# Side-chain swaps in a nanobody against a *Magnetospirillum* methyltransferase-domain protein

Target, a methyltransferase type 11 domain-containing protein: MKLNLGCGRDRRPGYVNVDKYATFAPDRVVDLEAPPWPFPDGAVDEIVLHHVLEHLGQSTEVFLAIIRELYRVLKPGGVAEITVPHPRSDLFLGDPTHVRAITPAMFQLMSRKNCAEFERAGTPHSQLATVLEVDFEVTQVRNRLAPAWAQRAERERWTQAQVREAADTYNNVIEEIFITLRKVA

Starting nanobody (VHH), numbered sequentially: QVQLQESGGGLVQAGDSLRLSCAASGRISGNYVIGWFRQAPGKEREFVAGILLIFELRHYADFVKGRFTISRDNVKNTVYLQMNSLKPEDTAVYYCAANSLGLINYDDEEYYYWGQGTQVTVSS

Predicted structure:
Amino acid sequence: MKLNLGCGRDRRPGYVNVDKYATFAPDRVVDLEAPPWPFPDGAVDEIVLHHVLEHLGQSTEVFLAIIRELYRVLKPGGVAEITVPHPRSDLFLGDPTHVRAITPAMFQLMSRKNCAEFERAGTPHSQLATVLEVDFEVTQVRNRLAPAWAQRAERERWTQAQVREAADTYNNVIEEIFITLRKVA
Amino acid sequence: QVQLQESGGGLVQAGDSLRLSCAASGRISGNYVIGWFRQAPGKEREFVAGILLIFELRHYADFVKGRFTISRDNVKNTVYLQMNSLKPEDTAVYYCAANSLGLINYDDEEYYYWGQGTQVTVSS
């Protein structure tokens, strides 16, 4: 089973299209902030969260409940494909319904391997994998430049280092982040 | 721009220790990963250890088996690789590398900044 969560009008063939608003005619009407989700444990191979997660879990309790549900419904080895606006982009900042900045680093706290290393090293970080009883691995991170910056980088034949320097120096350089999150078997 | 400079390589005997340093200059934030790679003659460059700065999260290649420790001095903007119980098969050029993805990648293609390398030679 494959889920397209928060589908809006972007329905995906071969996916169960899910949204909380019936007006979008999803395959399932679900409020993702009101767990439990109506899917069995370990039933899902792939979840797509395309511009969804930044709208969810303004409160920490709700956000962490969503993380537990992502884990619960995924099969071992199953993946979540997450796309979010970059926190330093006007695409994120300009929408009042964006309630949470999403970064790849936050998911490092949801790996049992990483939490074991924190414990071994004595570093005082939130051990979310332990607290939530989850085990995720970030397997890929990709960035998409804002169109104007992509055009400039191409025109001026920038190296990856030059692109990254611009992204670290200025706002509005990276527009979107793509994160692949895998349930550890 | 971020610039990386390795130091501390040399010739040692099997069983000895060395400490490699990676001095970073330029803008480094918590989202950076500093990694160590090595390349022996005729072999592909391989991951040794990495540290995600925001959490000081440390990853090690399986061949390390507890012999190496990565650490950082935030004040000096320097990352260290302490290498203990060195073996002849640890002989390689060791490279410091960095990315700003928030993910400790084992693939050298995911790193954007590279030092020039420091030679480590372990004789029997």

The site was largely helical, covering target residues around Pro104 to Ala121 and Gln160 to Thr169, together with the strand from Val138 to Arg142 and loop residues including His125. All structures and binding effects described here were computed, and none was measured. In each round a script made swaps in the baseline, the best nanobody up to that point.

## The CDR1 and CDR2 contacts

Round 1 combined p.Phe55His + p.Arg58Gly + p.His59Glu in CDR2 and was predicted to be very harmful. Phe55 had rested against the target's Ala105, Leu109, Phe118 and His125, while Arg58 lay against its Glu117 and His59 hydrogen-bonded to its Asn114. The variant could not be placed reliably. Lost hydrophobic packing or a new acid near the target's Glu117 might have been responsible.

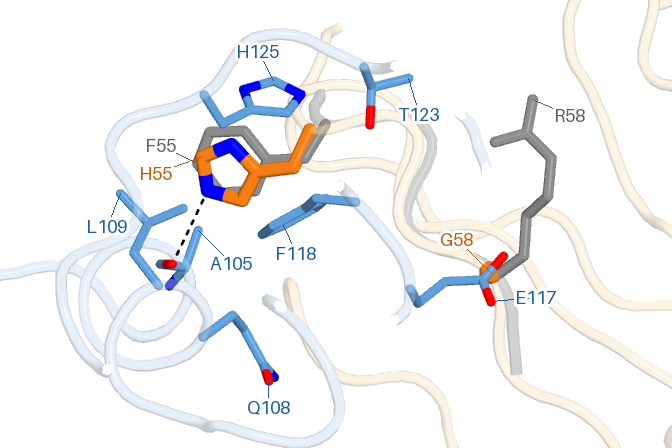
The p.Phe55His and p.Arg58Gly swaps near target Leu109, Glu117, Phe118 and His125, with old side chains gray, new ones orange and target residues blue. Only one of the repeated predictions is pictured each time, with dashes for its possible hydrogen bonds; the text follows the consensus of the predictions, so the two can differ.

For p.Tyr32Ser + p.Tyr106Trp, round 2 also predicted a very harmful effect. Tyr32 in CDR1 had packed against and hydrogen-bonded to the target's Asp168, whereas Tyr106 in CDR3 only grazed its Lys113. No dependable binding geometry emerged. Serine may have been too short to replace the tyrosine, although the added bulk at 106 could have contributed.

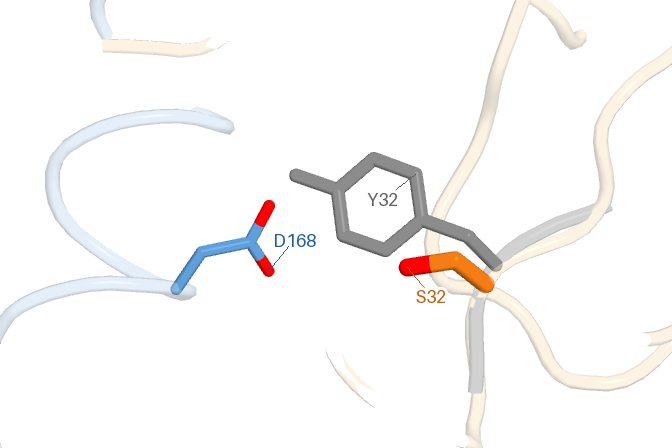
The p.Tyr32Ser swap beside target Asp168.

In round 3, p.Tyr32Asp + p.Leu101Tyr was predicted to be harmful. Tyr101 in CDR3 packed and hydrogen-bonded with the target's Arg164, which leucine had only brushed, but the binder's Tyr112 lost its own bond to that arginine. Asp32 placed a negative charge near the target's Asp168, plausibly turning a favorable contact into repulsion.

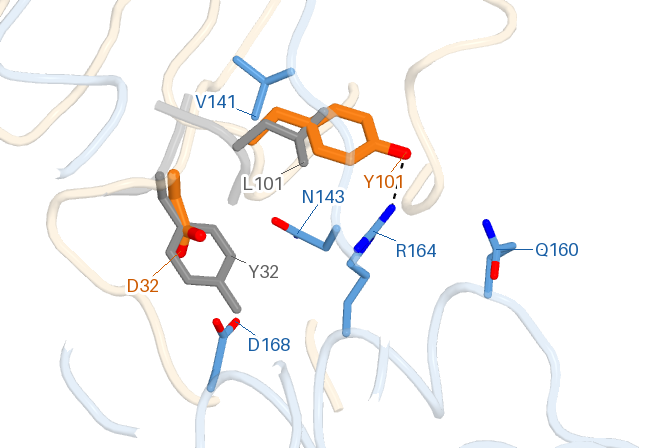
The p.Leu101Tyr and p.Tyr32Asp swaps with target Val141, Arg164 and Asp168.

## Arg164 and the helical patch

The single CDR3 swap of round 4, p.Asn99Asp, was predicted to be helpful and entered the baseline. Asparagine had made no lasting target contact, whereas the similarly sized aspartate formed a salt bridge with the target's Arg164. The binder's Tyr113 also settled against that arginine, and the new charge pairing apparently outweighed the loss of Tyr112's hydrogen bond to it.

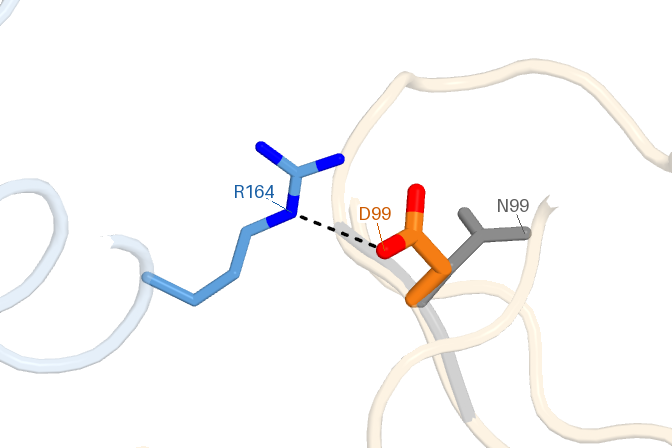
The p.Asn99Asp swap beside target Arg164.

Round 5 introduced p.Phe55Thr + p.Leu57Ile + p.Arg58Ile + p.Tyr113Met, a set predicted to be very harmful. The three original CDR2 residues had covered the target surface around Glu117 and Phe118, and Tyr113 in CDR3 had lain against its Ala161 and Arg164. Removing aromatic rings from both patches may explain why the variant found no convincing position, but no single swap could be blamed.

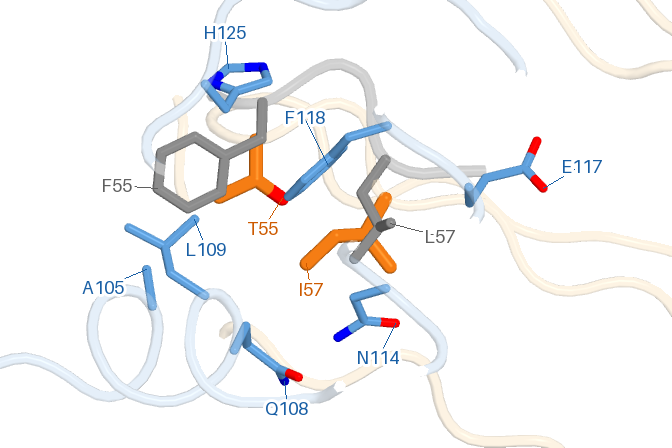
The p.Phe55Thr and p.Leu57Ile swaps near target Leu109, Asn114, Phe118 and His125.

Tested alone in round 6, p.Leu101Met was predicted to be harmless, with essentially no change, and was not retained. Leucine had packed against the target's Val141, and the flexible methionine also reached its Arg142, Asn143 and Arg164. Touching more of the target did not by itself improve the design.

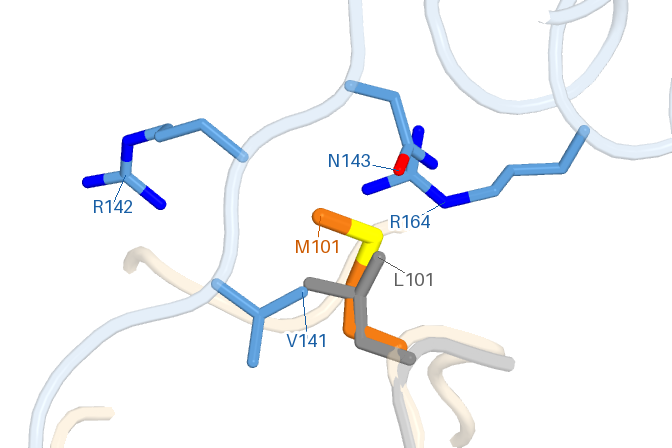
The p.Leu101Met swap with target Val141, Arg142, Asn143 and Arg164.

Round 7 spanned all three CDRs with p.Asn31Phe + p.Leu52Arg + p.Ile54Leu + p.Ser100Pro and was predicted to be very harmful. The original residues had only skimmed the target, at Ala105, Gln108, His125, Arg164 and Asp168, yet the variant had no reliable placement. Those light contacts did not explain the result, though proline or the bulkier side chains might have distorted the loops.

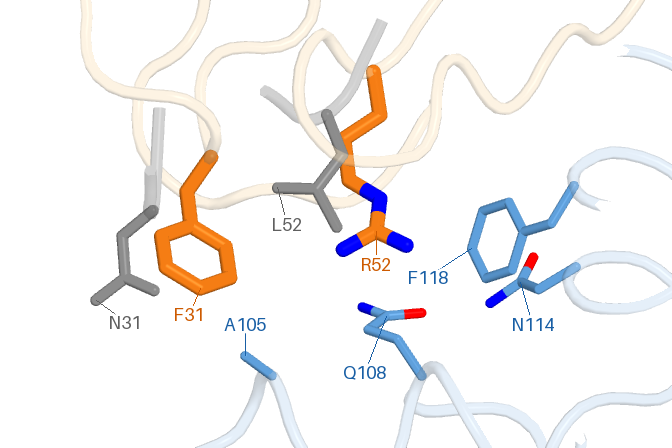
The p.Leu52Arg and p.Asn31Phe swaps near target Ala105, Gln108 and Phe118.

The prediction for p.Arg58Tyr in round 8 was neutral, and the baseline stood. Tyrosine kept arginine's packing against the target's Glu117 and extended to its Ala121, while the binder's Leu52 closed against target Gln108. A positive charge therefore seemed dispensable at this CDR2 position.

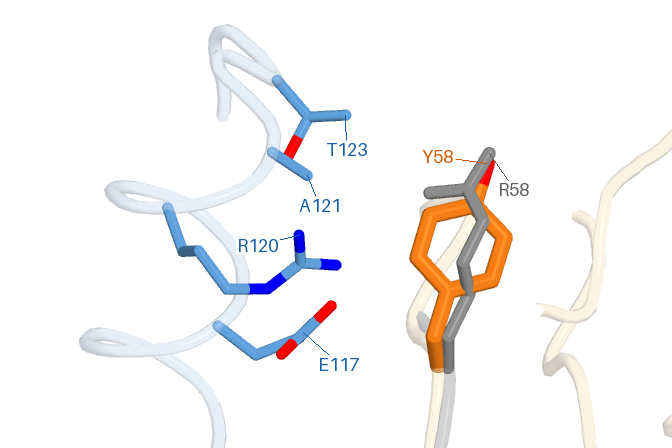
The p.Arg58Tyr swap near target Glu117 and Ala121.

## CDR3 between strand and helix

Round 9 paired p.Leu101Glu + p.Leu103Tyr, which was predicted to be helpful and became the baseline. Glu101 stayed against the target's Val141 while adding a hydrogen bond to its Asn143 and a salt bridge to its Arg164. Tyr103 preserved leucine's contacts with target Val138, Gln140 and Val141 and also covered Thr139, as suited a broad ring lying along a strand. Elsewhere, the binder's Glu110 paired with target Arg142 and its Leu52 met target Gln108, though its Gly102 lost a backbone hydrogen bond to that glutamine. The two swaps could not be credited separately.

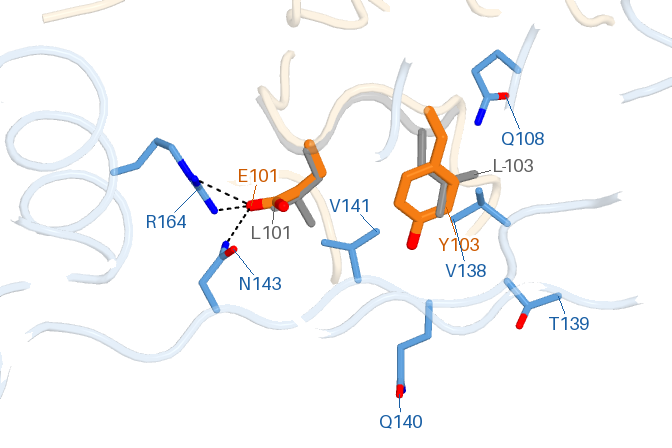
The p.Leu103Tyr and p.Leu101Glu swaps with target Val138 to Val141, Asn143 and Arg164.

Next, p.Leu52Phe + p.Glu101Met + p.Gly102Glu + p.Asp107Asn was predicted to be helpful in round 10, and all four were carried forward. Phe52 in CDR2 added the target's Ala105 to the existing Gln108 contact. Glu102 packed against target Pro104 and Ala105, which glycine had scarcely reached, and hydrogen-bonded to the Ala105 backbone. The binder's Tyr112 gained packing against target Ala161, while position 107 remained without a steady partner. Met101 gave up glutamate's hydrogen bond and salt bridge, so these were evidently not essential in this combination.

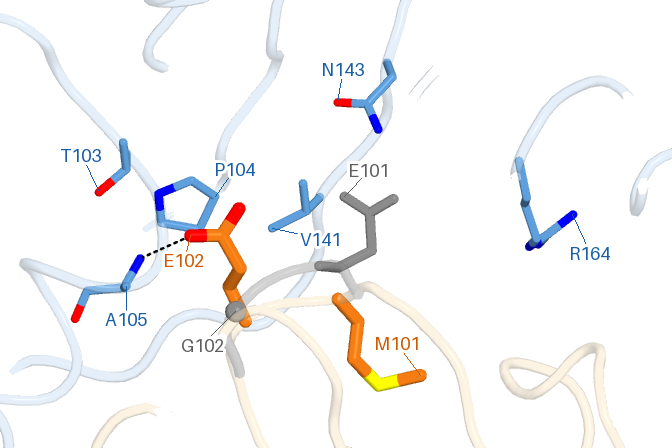
The p.Gly102Glu and p.Glu101Met swaps with target Pro104, Ala105, Val141 and Arg164.

With p.Tyr32His + p.Glu102Leu, round 11 was predicted to be very harmful. The shorter His32 hardly reached the target's Asp168. Leu102 still lay against target Pro104 and Ala105, but its nonpolar side chain could not reproduce the hydrogen bond. Either loss may have mattered, and new bonds elsewhere, including one from the binder's Ser100 to Asp168, did not compensate.

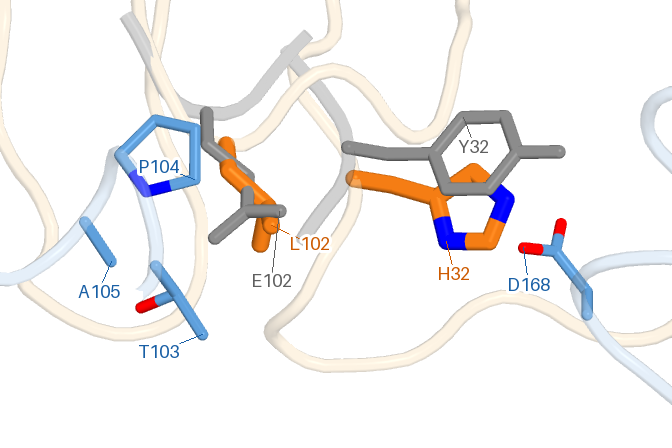
The p.Glu102Leu and p.Tyr32His swaps with target Pro104, Ala105 and Asp168.

## The aromatic contacts and Asp168

Round 12 enlarged two rings through p.Phe55Trp + p.Tyr112Trp, with a predicted harmful effect. Trp55 kept most of phenylalanine's contacts, exchanging packing against the target's Ala105 for a hydrogen bond to its backbone. Trp112 met the same target residues as tyrosine, namely Gln160, Ala161 and Arg164. The contacts offered little explanation, although the larger rings may have fitted less comfortably.

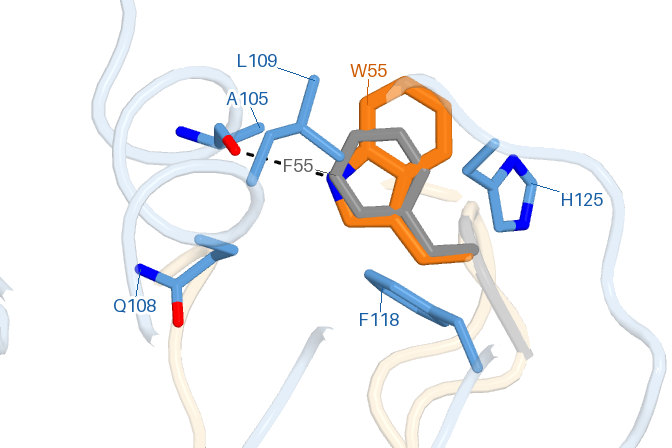
The p.Phe55Trp swap among target Ala105, Gln108, Leu109, Phe118 and His125.

In round 13, p.Gly30Arg + p.Ile54Leu + p.Ser100Asn was predicted to be helpful and replaced the baseline. Asn100 in CDR3 donated a hydrogen bond to the target's Asp168, which serine had only approached. This was the most visible gain, though it was not tested alone. Arg30 in CDR1, like glycine, had no stable partner, and Leu54 in CDR2 only brushed target Ala105 and His125. Its presence here suggested that Leu54 alone had not caused the result of round 7.

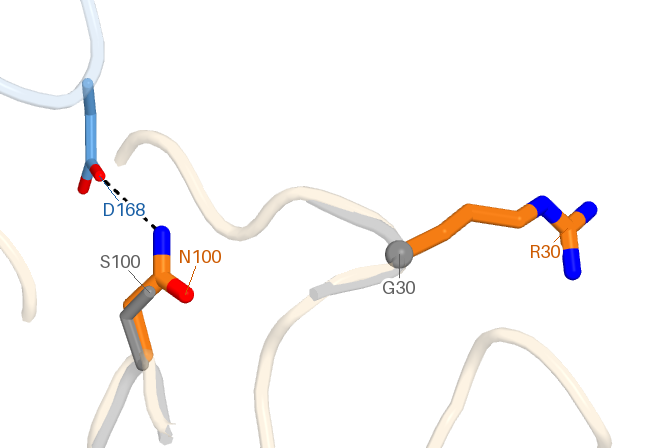
The p.Ser100Asn and p.Gly30Arg swaps with target Asp168.

A very harmful effect was predicted for p.Phe52Trp + p.Asn100Tyr + p.Glu110Asp in round 14. Trp52 reached no further than the target's Ala105 and Gln108. Tyr100 traded the hydrogen bond to target Asp168 for packing against it and Arg164, and Asp110, perhaps too short, lost the salt bridge to target Arg142. The binder's Tyr32 also left Asp168, and new bonds to that acid from its Ser29 and Asn31 did not make up the difference.

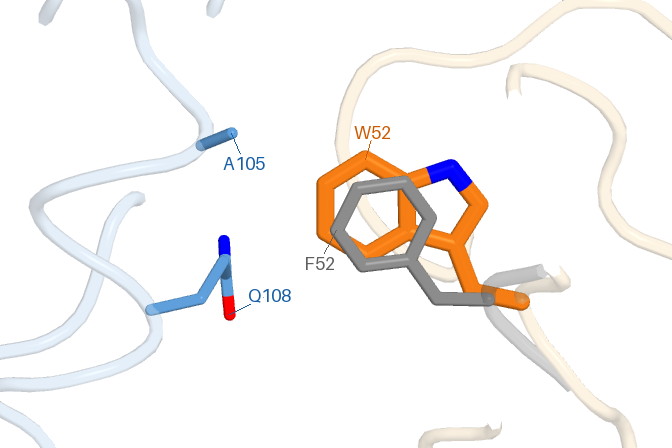
The p.Phe52Trp swap beside target Ala105 and Gln108.

Round 15 applied p.Phe55Ile + p.Glu102Pro + p.Tyr112Phe + p.Tyr113Met and was predicted to be harmful. Ile55 no longer reached the target's Ala105 or Leu109. Pro102 exchanged its contacts with target Ala105 for Val141 packing and a backbone bond to Gln108. Phe112 lost the hydrogen bond to the target's Ala161 backbone, and both it and Met113 lost contact with target Arg164. The binder's Tyr32 again left Asp168 as its Ser29 moved in, so the cost may have been spread across several patches.

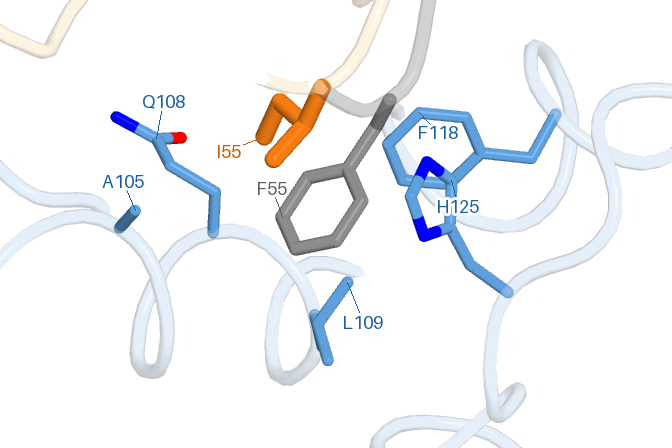
The p.Phe55Ile swap among target Ala105, Gln108, Leu109, Phe118 and His125.

## The whole interface

The best design was that of round 13, which accumulated the swaps of rounds 4, 9, 10 and 13, with methionine superseding glutamate at 101. It was predicted to be a large improvement on the start, and its interface was modelled with confidence.

Final nanobody: QVQLQESGGGLVQAGDSLRLSCAASGRISRNYVIGWFRQAPGKEREFVAGIFLLFELRHYADFVKGRFTISRDNVKNTVYLQMNSLKPEDTAVYYCAADNMEYINYNDEEYYYWGQGTQVTVSS

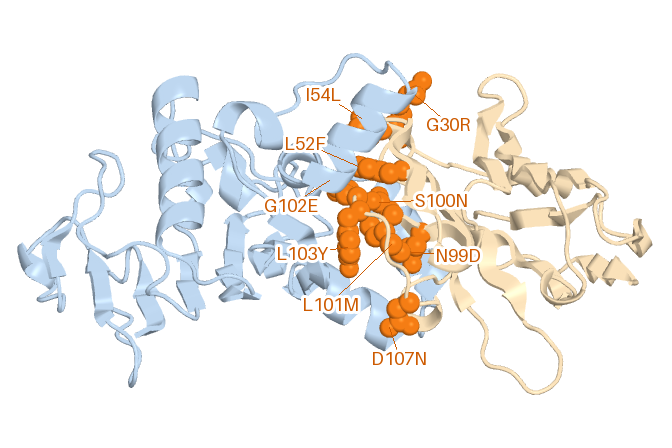
The final complex, with the target pale blue, the binder pale orange and side chains that differ from the start as orange spheres.

The predictions favored an acid at binder position 99 to pair with the target's Arg164, the only gain traced to a single swap. They also favored Glu110 opposite target Arg142, and hydrogen-bond donors, Tyr32 and Asn100, at target Asp168.

Around the target's Ala105, Gln108 and Phe118, the preferred CDR2 surface was hydrophobic, formed by Phe52, Phe55 and Leu57, with His59 bonding to target Asn114 alongside. In CDR3, the favored design placed Glu102 at the target's Ala105 backbone, Tyr103 along its strand, and Tyr112 and Tyr113 against its Ala161 and Arg164. Binder positions 58 and 101 tolerated some variation.

The predictions argued against an acid facing Asp168, tryptophan in place of the existing rings, and shortening Glu110. Every design that replaced the binder's Tyr32 or Phe55 fared worse. Although all these changes came with other swaps, the modelled results favored keeping both rings and adding well-matched polar contacts around them.